# Shaping a nanobody against a DUF2267 domain

A lone tyrosine near the start of the target chain is the only aromatic residue in the site we are about to explore. The rest is mostly helical, mixing small hydrophobic side chains with acidic ones and an arginine. The target is a DUF2267 domain-containing protein from Actinomycetes, possibly just one domain of it, and our binder is a nanobody of 123 residues.

Here is the target: MKYNEFIEAVAGRVGGSQDEAAVLAVAVLATLAERLTADEAHDLSSELPKALQGPLRGRRSRPAEAFGVDEFVRRVAERAGVGPDRARVGTRAVFATLHEAVSGGEFRDVVAQLPPEFADLIETVPRHTRAPG

And here is the starting nanobody: QVQLVESGGGLAQAGGSLRLSCAASGRTDDLQTFAWFRQPPGKEREFVAAGFRNVDFYYYADSVKGRFTISRDNAKNTVYLQMNSLKPEDTAVYYCAANDEYYANIAKKYQYWGQGTQVTVSS

The predicted pose of the binder on its target:
Amino acid sequence: MKYNEFIEAVAGRVGGSQDEAAVLAVAVLATLAERLTADEAHDLSSELPKALQGPLRGRRSRPAEAFGVDEFVRRVAERAGVGPDRARVGTRAVFATLHEAVSGGEFRDVVAQLPPEFADLIETVPRHTRAPG
Amino acid sequence: QVQLVESGGGLAQAGGSLRLSCAASGRTDDLQTFAWFRQPPGKEREFVAAGFRNVDFYYYADSVKGRFTISRDNAKNTVYLQMNSLKPEDTAVYYCAANDEYYANIAKKYQYWGQGTQVTVSS
């Protein structure tokens, strides 16, 4: 998936501008880099467009932190400069877009490092709302 | 260590233009976010514009959108702020800021700051 396609997919899921989607994508990836082992963050980054690899390749030898979903969302909100509800929506949108962008094996490896409380953040998020038939 | 040096401030009339520069030196390869903030007289420092390294977009405070343009020259390690259609409320000390982590518009999260350059807009 190319950078523009990734950002458009996030924007479609959050119902926002491409600028906001890019800020949210970077914030989620940078937070994910803190939650995953360095090896897993690097493996994930290798399946993303170059413009999105930097947030996942931050500190080289920092150990993975063990925080849950509420702290994850709080860090995303802080990085993106948005409220916690918008950060949660953005986090779900970025995870759904990652699921499309990377191999099924790589996505499962990422999910395997997250505690079960992340299940709500990982569920599929539609790109746009469709009126009922 | 990273050092940031702003230049290009000064006096302008309302409706006029100024271009600010921020030259970065030192260990600049690790910088991931760069931004402009400003501090109006008697007010707290506020966000103006920012961008991320290796991400091809920039974003702006609503108060400057359409009037200010941030840009960069990677070869010179320099970030610019083109300020058009200046208003008296744009009067402030303008600060360049950078961080080796990804933060958007929260000033207290930025590690490196320039000394500031004064912009004064009069009628």
């Amino acid at each position: 998936m190319k950078y523009n396609e990734f950002i458009e997919a996030v924007a479609g899921r959050v119902g926002g501008s491409q600028d906001e989607a890019a800020v949210l994508a970077v914030a989620v990836l940078a937070t994910l880099a803190e939650r995953l082992t360095a090896d897993e963050a690097h493996d994930l980054s290798s399946e993303l467009p170059k413009a999105l690899q930097g947030p996942l390749r931050g500190r080289r030898s920092r150990p993975a932190e063990a925080f849950g979903v509420d702290e994850f969302v709080r860090r995303v909100a802080e990085r993106a400069g948005v409220g916690p509800d918008r950060a949660r929506v953005g986090t779900r949108a970025v995870f759904a877009t990652l699921h499309e962008a990377v191999s099924g094996g790589e996505f499962r490896d990422v999910v395997a490092q997250l505690p079960p409380e992340f299940a709500d953040l990982i569920e599929t998020v539609p790109r746009h709302t469709r009126a009922p038939g | 260590q990273v050092q940031l040096v702003e230049s290009g401030g000064g006096l302008a009339q309302a409706g006029g233009s100024l271009r600010l520069s921020c030259a970065a030196s030192g260990r600049t390869d690790d910088l991931q976010t760069f931004a402009w903030f400003r501090q109006p007289p008697g007010k707290e420092r506020e966000f103006v514009a920012a961008g991320f390294r290796n991400v091809d977009f920039y974003y702006y405070a609503d108060s400057v959108k359409g009037r200010f343009t941030i840009s960069r020259d990677n070869a010179k390690n320099t970030v610019y702020l083109q300020m058009n259609s200046l208003k008296p409320e744009d009067t402030a000390v303008y600060y360049c800021a950078a961080n080796d982590e990804y933060y958007a518009n929260i000033a207290k999260k930025y590690q490196y700051w320039g000394q500031g350059t004064q912009v004064t807009v009069s009628s």

Every structure and binding outcome you will see comes from a computer prediction, and none is measured. Numbering runs sequentially along each chain, with no antibody scheme. Edits always belong to the binder, and each design is compared with the best one so far, which we call the parent.

## 1. F52Y/A104V

We begin with F52→Y/A104→V, in CDR2 and CDR3 respectively. The starting nanobody has no reliable placement on the target, so there are no old contacts to describe.

This design is expected to be a much stronger binder, and it becomes the parent. Y52 rests on the target's V23 and V26. V104 also meets V23, while its backbone hydrogen bonds to that of the target's R79. Covering these valines plausibly anchors both loops, though we cannot divide the credit between the edits.

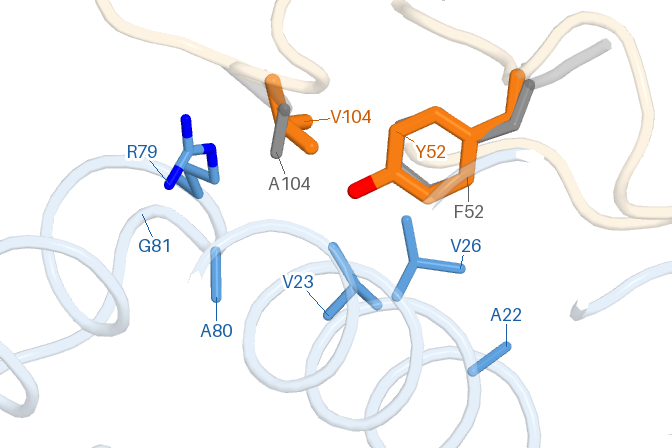
F52→Y/A104→V beside the target's V23, V26 and R79, with old side chains in gray, new ones in orange and target residues in blue. These views use one predicted model apiece and draw its polar contacts as dashes; the text goes by what most predictions agree on, which may be fewer bonds.

## 2. Y103D

Next comes Y103→D, in CDR3. The parent's tyrosine lies against the target's E78 and R79.

The edit is predicted to weaken binding greatly, and no dependable pose emerges. Aspartate might seem a good partner for arginine, but it probably gives up a broad packing surface while bringing negative charge close to E78.

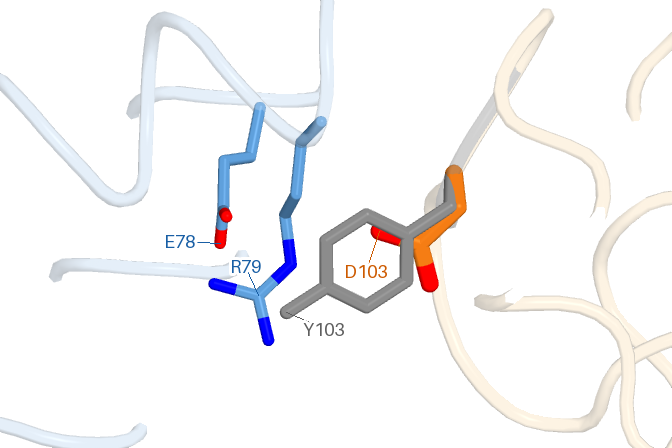
Y103→D laid onto the parent's pose, near the target's E78 and R79.

## 3. Y58K/Y103K

Now take the opposite charge, in Y58→K/Y103→K. Y58, in CDR2, only grazes the target's D19, while Y103 covers E78 and R79.

Here we expect a much weaker binder, again without a settled position on the target. Losing the ring at 103 is a plausible cause, given the previous design, but the lysine at 58 may contribute too.

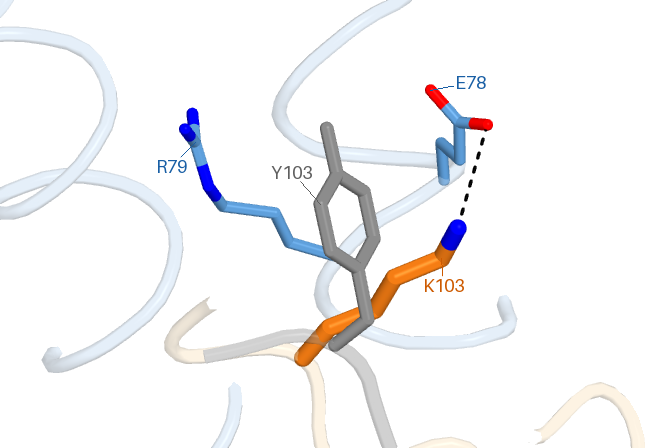
Y103→K, from this pair of edits, with the target's E78 and R79.

## 4. F57L

With F57→L we exchange one hydrophobic side chain for another. The phenylalanine, in CDR2, sits against the target's D19, A22 and V23.

Binding is predicted to weaken, so the parent stays. Leucine touches the same residues. Elsewhere, the binder's V55 leaves the target's V26, and its E101 gains a salt bridge to the target's R62. Leucine may fill the space less well than a ring, but the contacts offer no clear explanation.

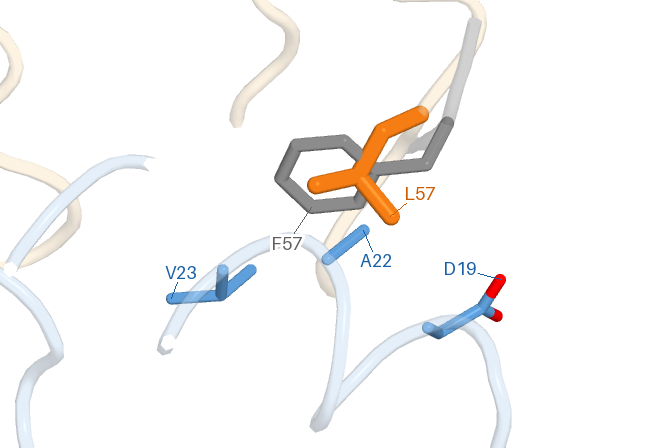
F57→L with the target's D19, A22 and V23.

## 5. Y102M

Consider Y102→M. This CDR3 tyrosine nestles against the target's V26, A30 and P55 and hydrogen bonds to the backbone of G54.

The result is expected to be a far weaker binder, and its placement is uncertain. Methionine is hydrophobic, but it lacks both the rigid ring and the hydroxyl, which likely work together here.

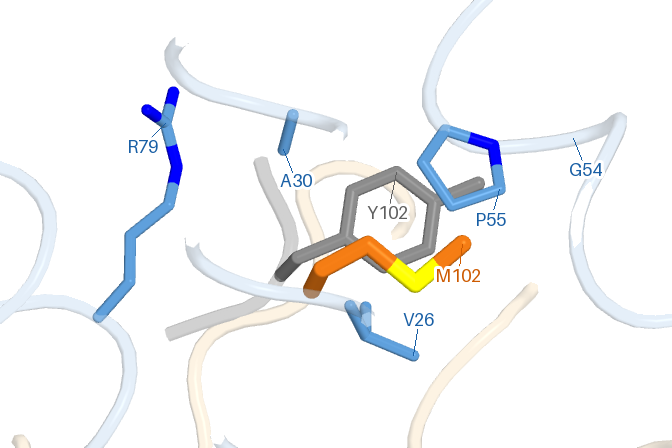
Y102→M near the target's V26, A30, G54 and P55.

## 6. Y52R

We return to CDR2 for Y52→R, replacing the ring that rests on the target's V23 and V26.

This is predicted to weaken binding sharply, leaving no trustworthy pose. Valines have nothing to offer a charged group, so arginine probably pays a price for shedding water and gets little back.

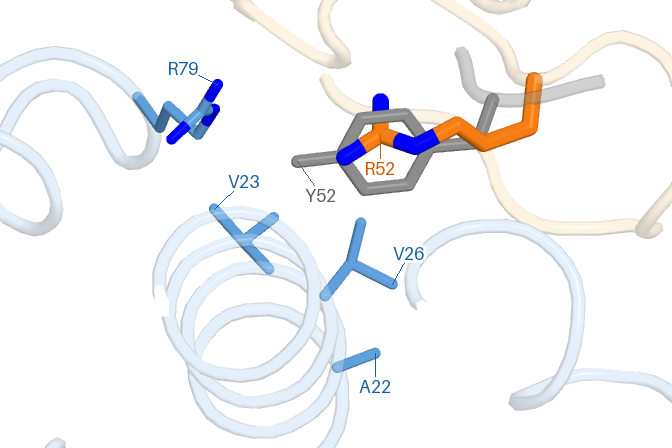
Y52→R beside the target's V23 and V26.

## 7. Y52E/I106T

The pair Y52→E/I106→T changes both loops. Y52 covers the target's V23 and V26, and I106, in CDR3, leans on the target's E78.

The design is expected to be a much weaker binder and cannot be placed with confidence. A negative charge likely suits the valines no better than a positive one, although the smaller, more polar threonine may share the blame.

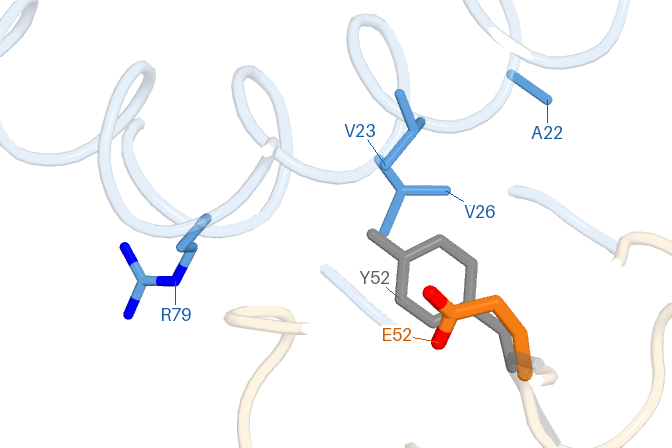
Y52→E, from this pair, laid onto the parent's pose near the target's V23 and V26.

## 8. Y102W

What about a larger ring, Y102→W? The tyrosine packs against the target's V26, A30 and P55, with a hydrogen bond to the G54 backbone.

Tryptophan is predicted to weaken binding, though less severely than methionine. It keeps the packing and also presses against G54, but the hydrogen bond is gone. An aromatic ring seems enough to hold the pose, with tyrosine supplying the better polar fit.

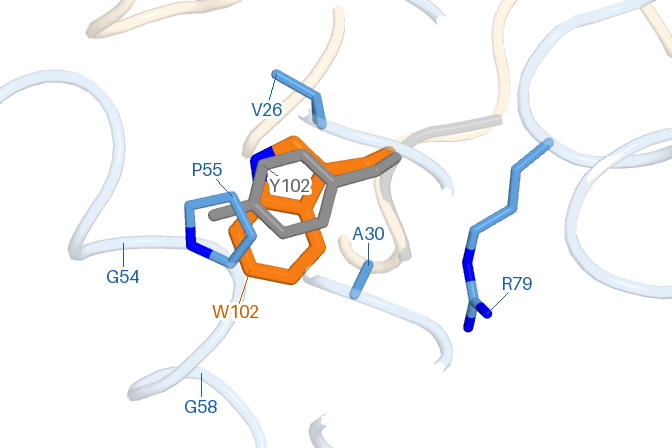
Y102→W among the target's V26, A30, G54 and P55.

## 9. Y103K/I106L

In Y103→K/I106→L, both edits face the same part of the target. Y103 contacts E78 and R79, and I106 contacts E78.

A far weaker binder is expected. K103 still touches both residues and forms a salt bridge with E78, but L106 has no lasting contact and the pose shifts. The binder's K109 loses its own salt bridge to E78, and E101 loses a hydrogen bond to R79. The binder's V55 moves from the target's Y3 to P55, and its K65 pairs with D19. The new charge pairs apparently cannot repay the disruption, whichever edit causes it.

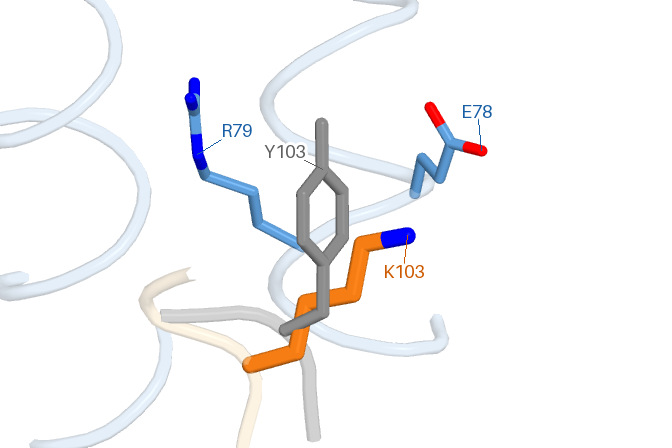
Y103→K, from this pair, with the target's E78 and R79.

## 10. D56Y/Y102F

Now look at D56→Y/Y102→F. D56, in CDR2, just brushes the target's Y3, while Y102 has its packing on V26, A30 and P55 and its bond to G54.

Together these edits are predicted to weaken binding. Y56 packs against Y3 and A51, and F102 keeps the tyrosine's packing without the hydrogen bond. That echoes the tryptophan result and suggests the hydroxyl matters, but the effect of Y56 alone is unknown.

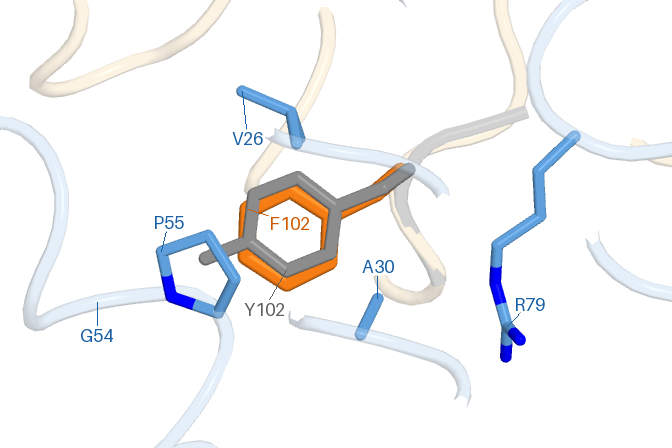
Y102→F, from this pair, near the target's V26, A30, G54 and P55.

## 11. Y52K

Y52→K puts a long, flexible side chain where the ring meets the target's V23 and V26.

The prediction is for much weaker binding. Lysine keeps V23, loses V26 and hydrogen bonds to the backbone of R79. Its CDR2 neighbors rearrange: V55 leaves the target's Y3 and V26, F57 trades A22 for E20, and Y59 reaches A80. As with arginine, a charged side chain seems a poor cover for the valines.

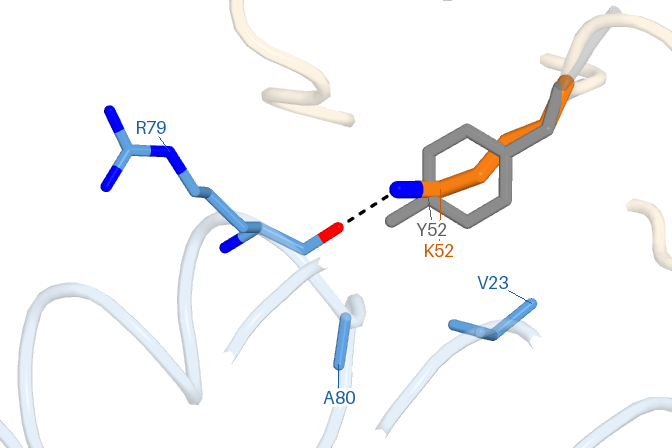
Y52→K with the parent laid onto the new pose, near the target's V23, R79 and A80.

## 12. V104F

With V104→F we enlarge a residue that touches the target's V23 and shares a backbone hydrogen bond with R79.

This design is expected to be a weaker binder. Phenylalanine preserves both interactions, while the binder's V55 loses the target's Y3 and its K65 gains a salt bridge to D19. The extra bulk may nudge the nanobody out of its preferred seat.

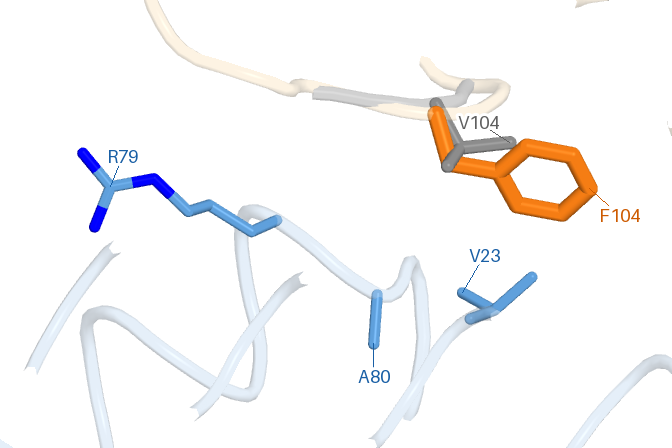
V104→F with the target's V23, R79 and A80.

## 13. N54D/V104N

Next is N54→D/V104→N. N54, in CDR2, makes only glancing contact with the target's A51, and V104 meets V23 and the R79 backbone.

The pair is predicted to weaken binding substantially. D54 skims the target's K50 and G54, and N104 retains the valine's contacts. The binder's V55 swaps Y3 for P55, and E101 loses its hydrogen bond to R79, while salt bridges appear from K65 to the target's D19 and from E101 to R62. A polar amide against V23 is a likely cost, though we cannot separate it from the new charge at 54.

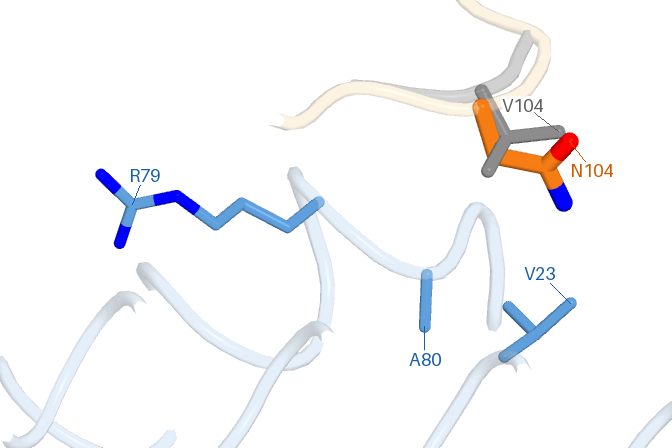
V104→N, from this pair, with the target's V23, R79 and A80.

## 14. Y102L

Y102→L offers a branched side chain in place of the tyrosine that touches the target's V26, A30 and P55 and bonds to G54.

Leucine is expected to give a much weaker binder, with no convincing pose. Both aliphatic replacements lose the pose, while the designs with aromatic ones keep it, so hydrophobic character alone appears insufficient here.

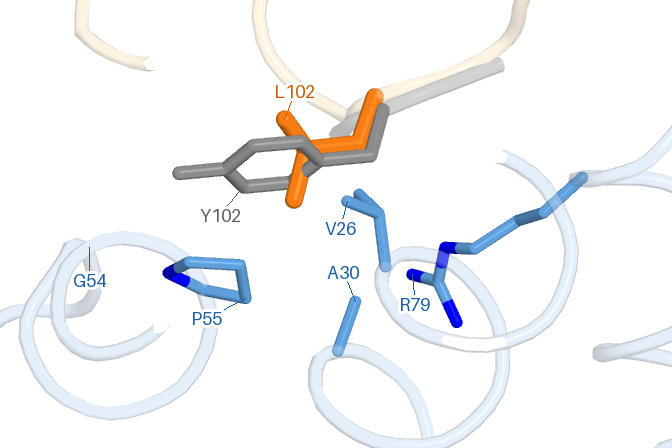
Y102→L near the target's V26, A30, G54 and P55.

## 15. F57N

F57→N puts a small polar residue where phenylalanine lies against the target's D19, A22 and V23.

The edit is predicted to strengthen binding, and this design becomes the parent. N57 hydrogen bonds to the target's Y3 and D19 and packs against D19 and A22, giving up V23. The binder's V55 loses V26, as it does with leucine, so that loss does not explain the difference. More likely, the amide satisfies polar neighbors that neither phenylalanine nor leucine can.

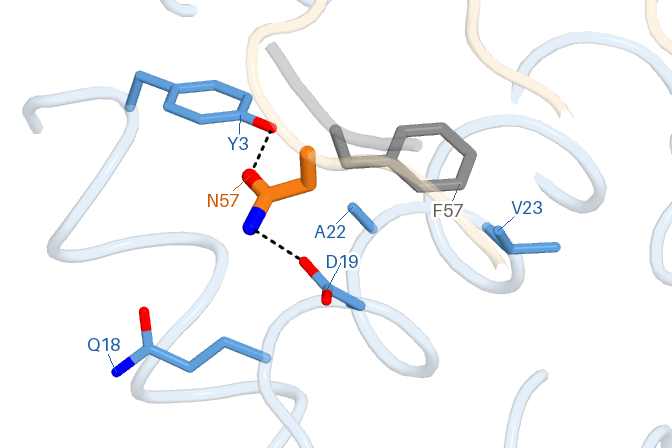
F57→N with the target's Y3, D19, A22 and V23.

## 16. D56P

On this parent we make D56→P, replacing an aspartate that has only a faint contact with the target's Y3.

The design is expected to be a stronger binder, and the edit is kept. P56 packs against Y3. The binder's N57 shifts its packing from D19 to Y3, and Y59 settles against the target's D19 and E20. Proline often sits well on aromatic rings, and it may also stiffen CDR2 in a useful shape.

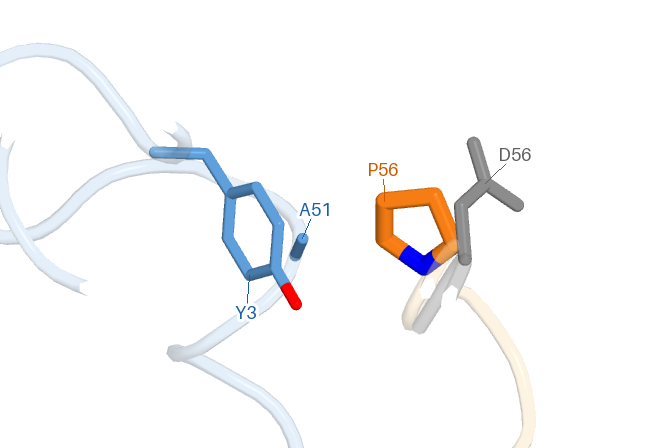
D56→P with the target's Y3 and A51.

## What this target wants

The best design overall carries F52→Y/D56→P/F57→N/A104→V. It has a confidently modelled interface and is expected to be a much stronger binder than the starting nanobody.

Its sequence is: QVQLVESGGGLAQAGGSLRLSCAASGRTDDLQTFAWFRQPPGKEREFVAAGYRNVPNYYYADSVKGRFTISRDNAKNTVYLQMNSLKPEDTAVYYCAANDEYYVNIAKKYQYWGQGTQVTVSS

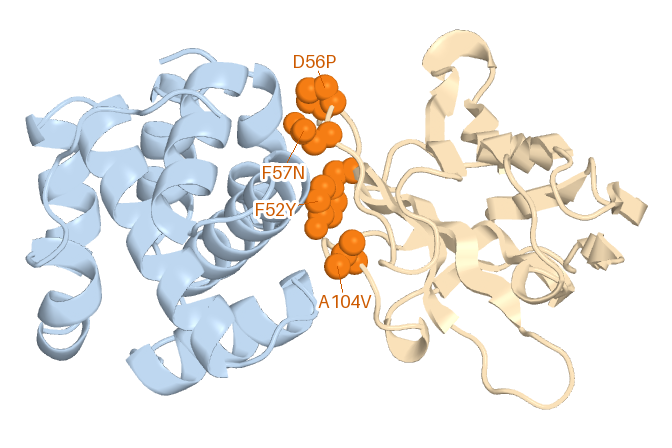
The final complex, with the target in pale blue, the binder in pale orange and side chains that differ from the start as orange spheres.

The predictions favor an uncharged core over the target's V23 and V26, with tyrosine at binder position 52 and a compact valine at 104. They favor tyrosine at 102, for its ring and its bond to the target's G54, and at 103, lying across E78 and R79. Around these, the binder's I106 touches E78, and its E101 and K109 form salt bridges with R79 and E78 respectively.

At the other edge, the target's Y3 is best served in the models by the binder's V55, a proline at 56 and a hydrogen-bonding asparagine at 57, with Y59 covering the target's D19, E20 and V23 nearby.

The predictions argue against charges at 52 or 103, aliphatic side chains at 102, leucine at 57, and a bulky or possibly a polar residue at 104. Several designs gain salt bridges and are still expected to bind more weakly, so they favor keeping the packing intact and adding polar groups where a partner already lies within reach.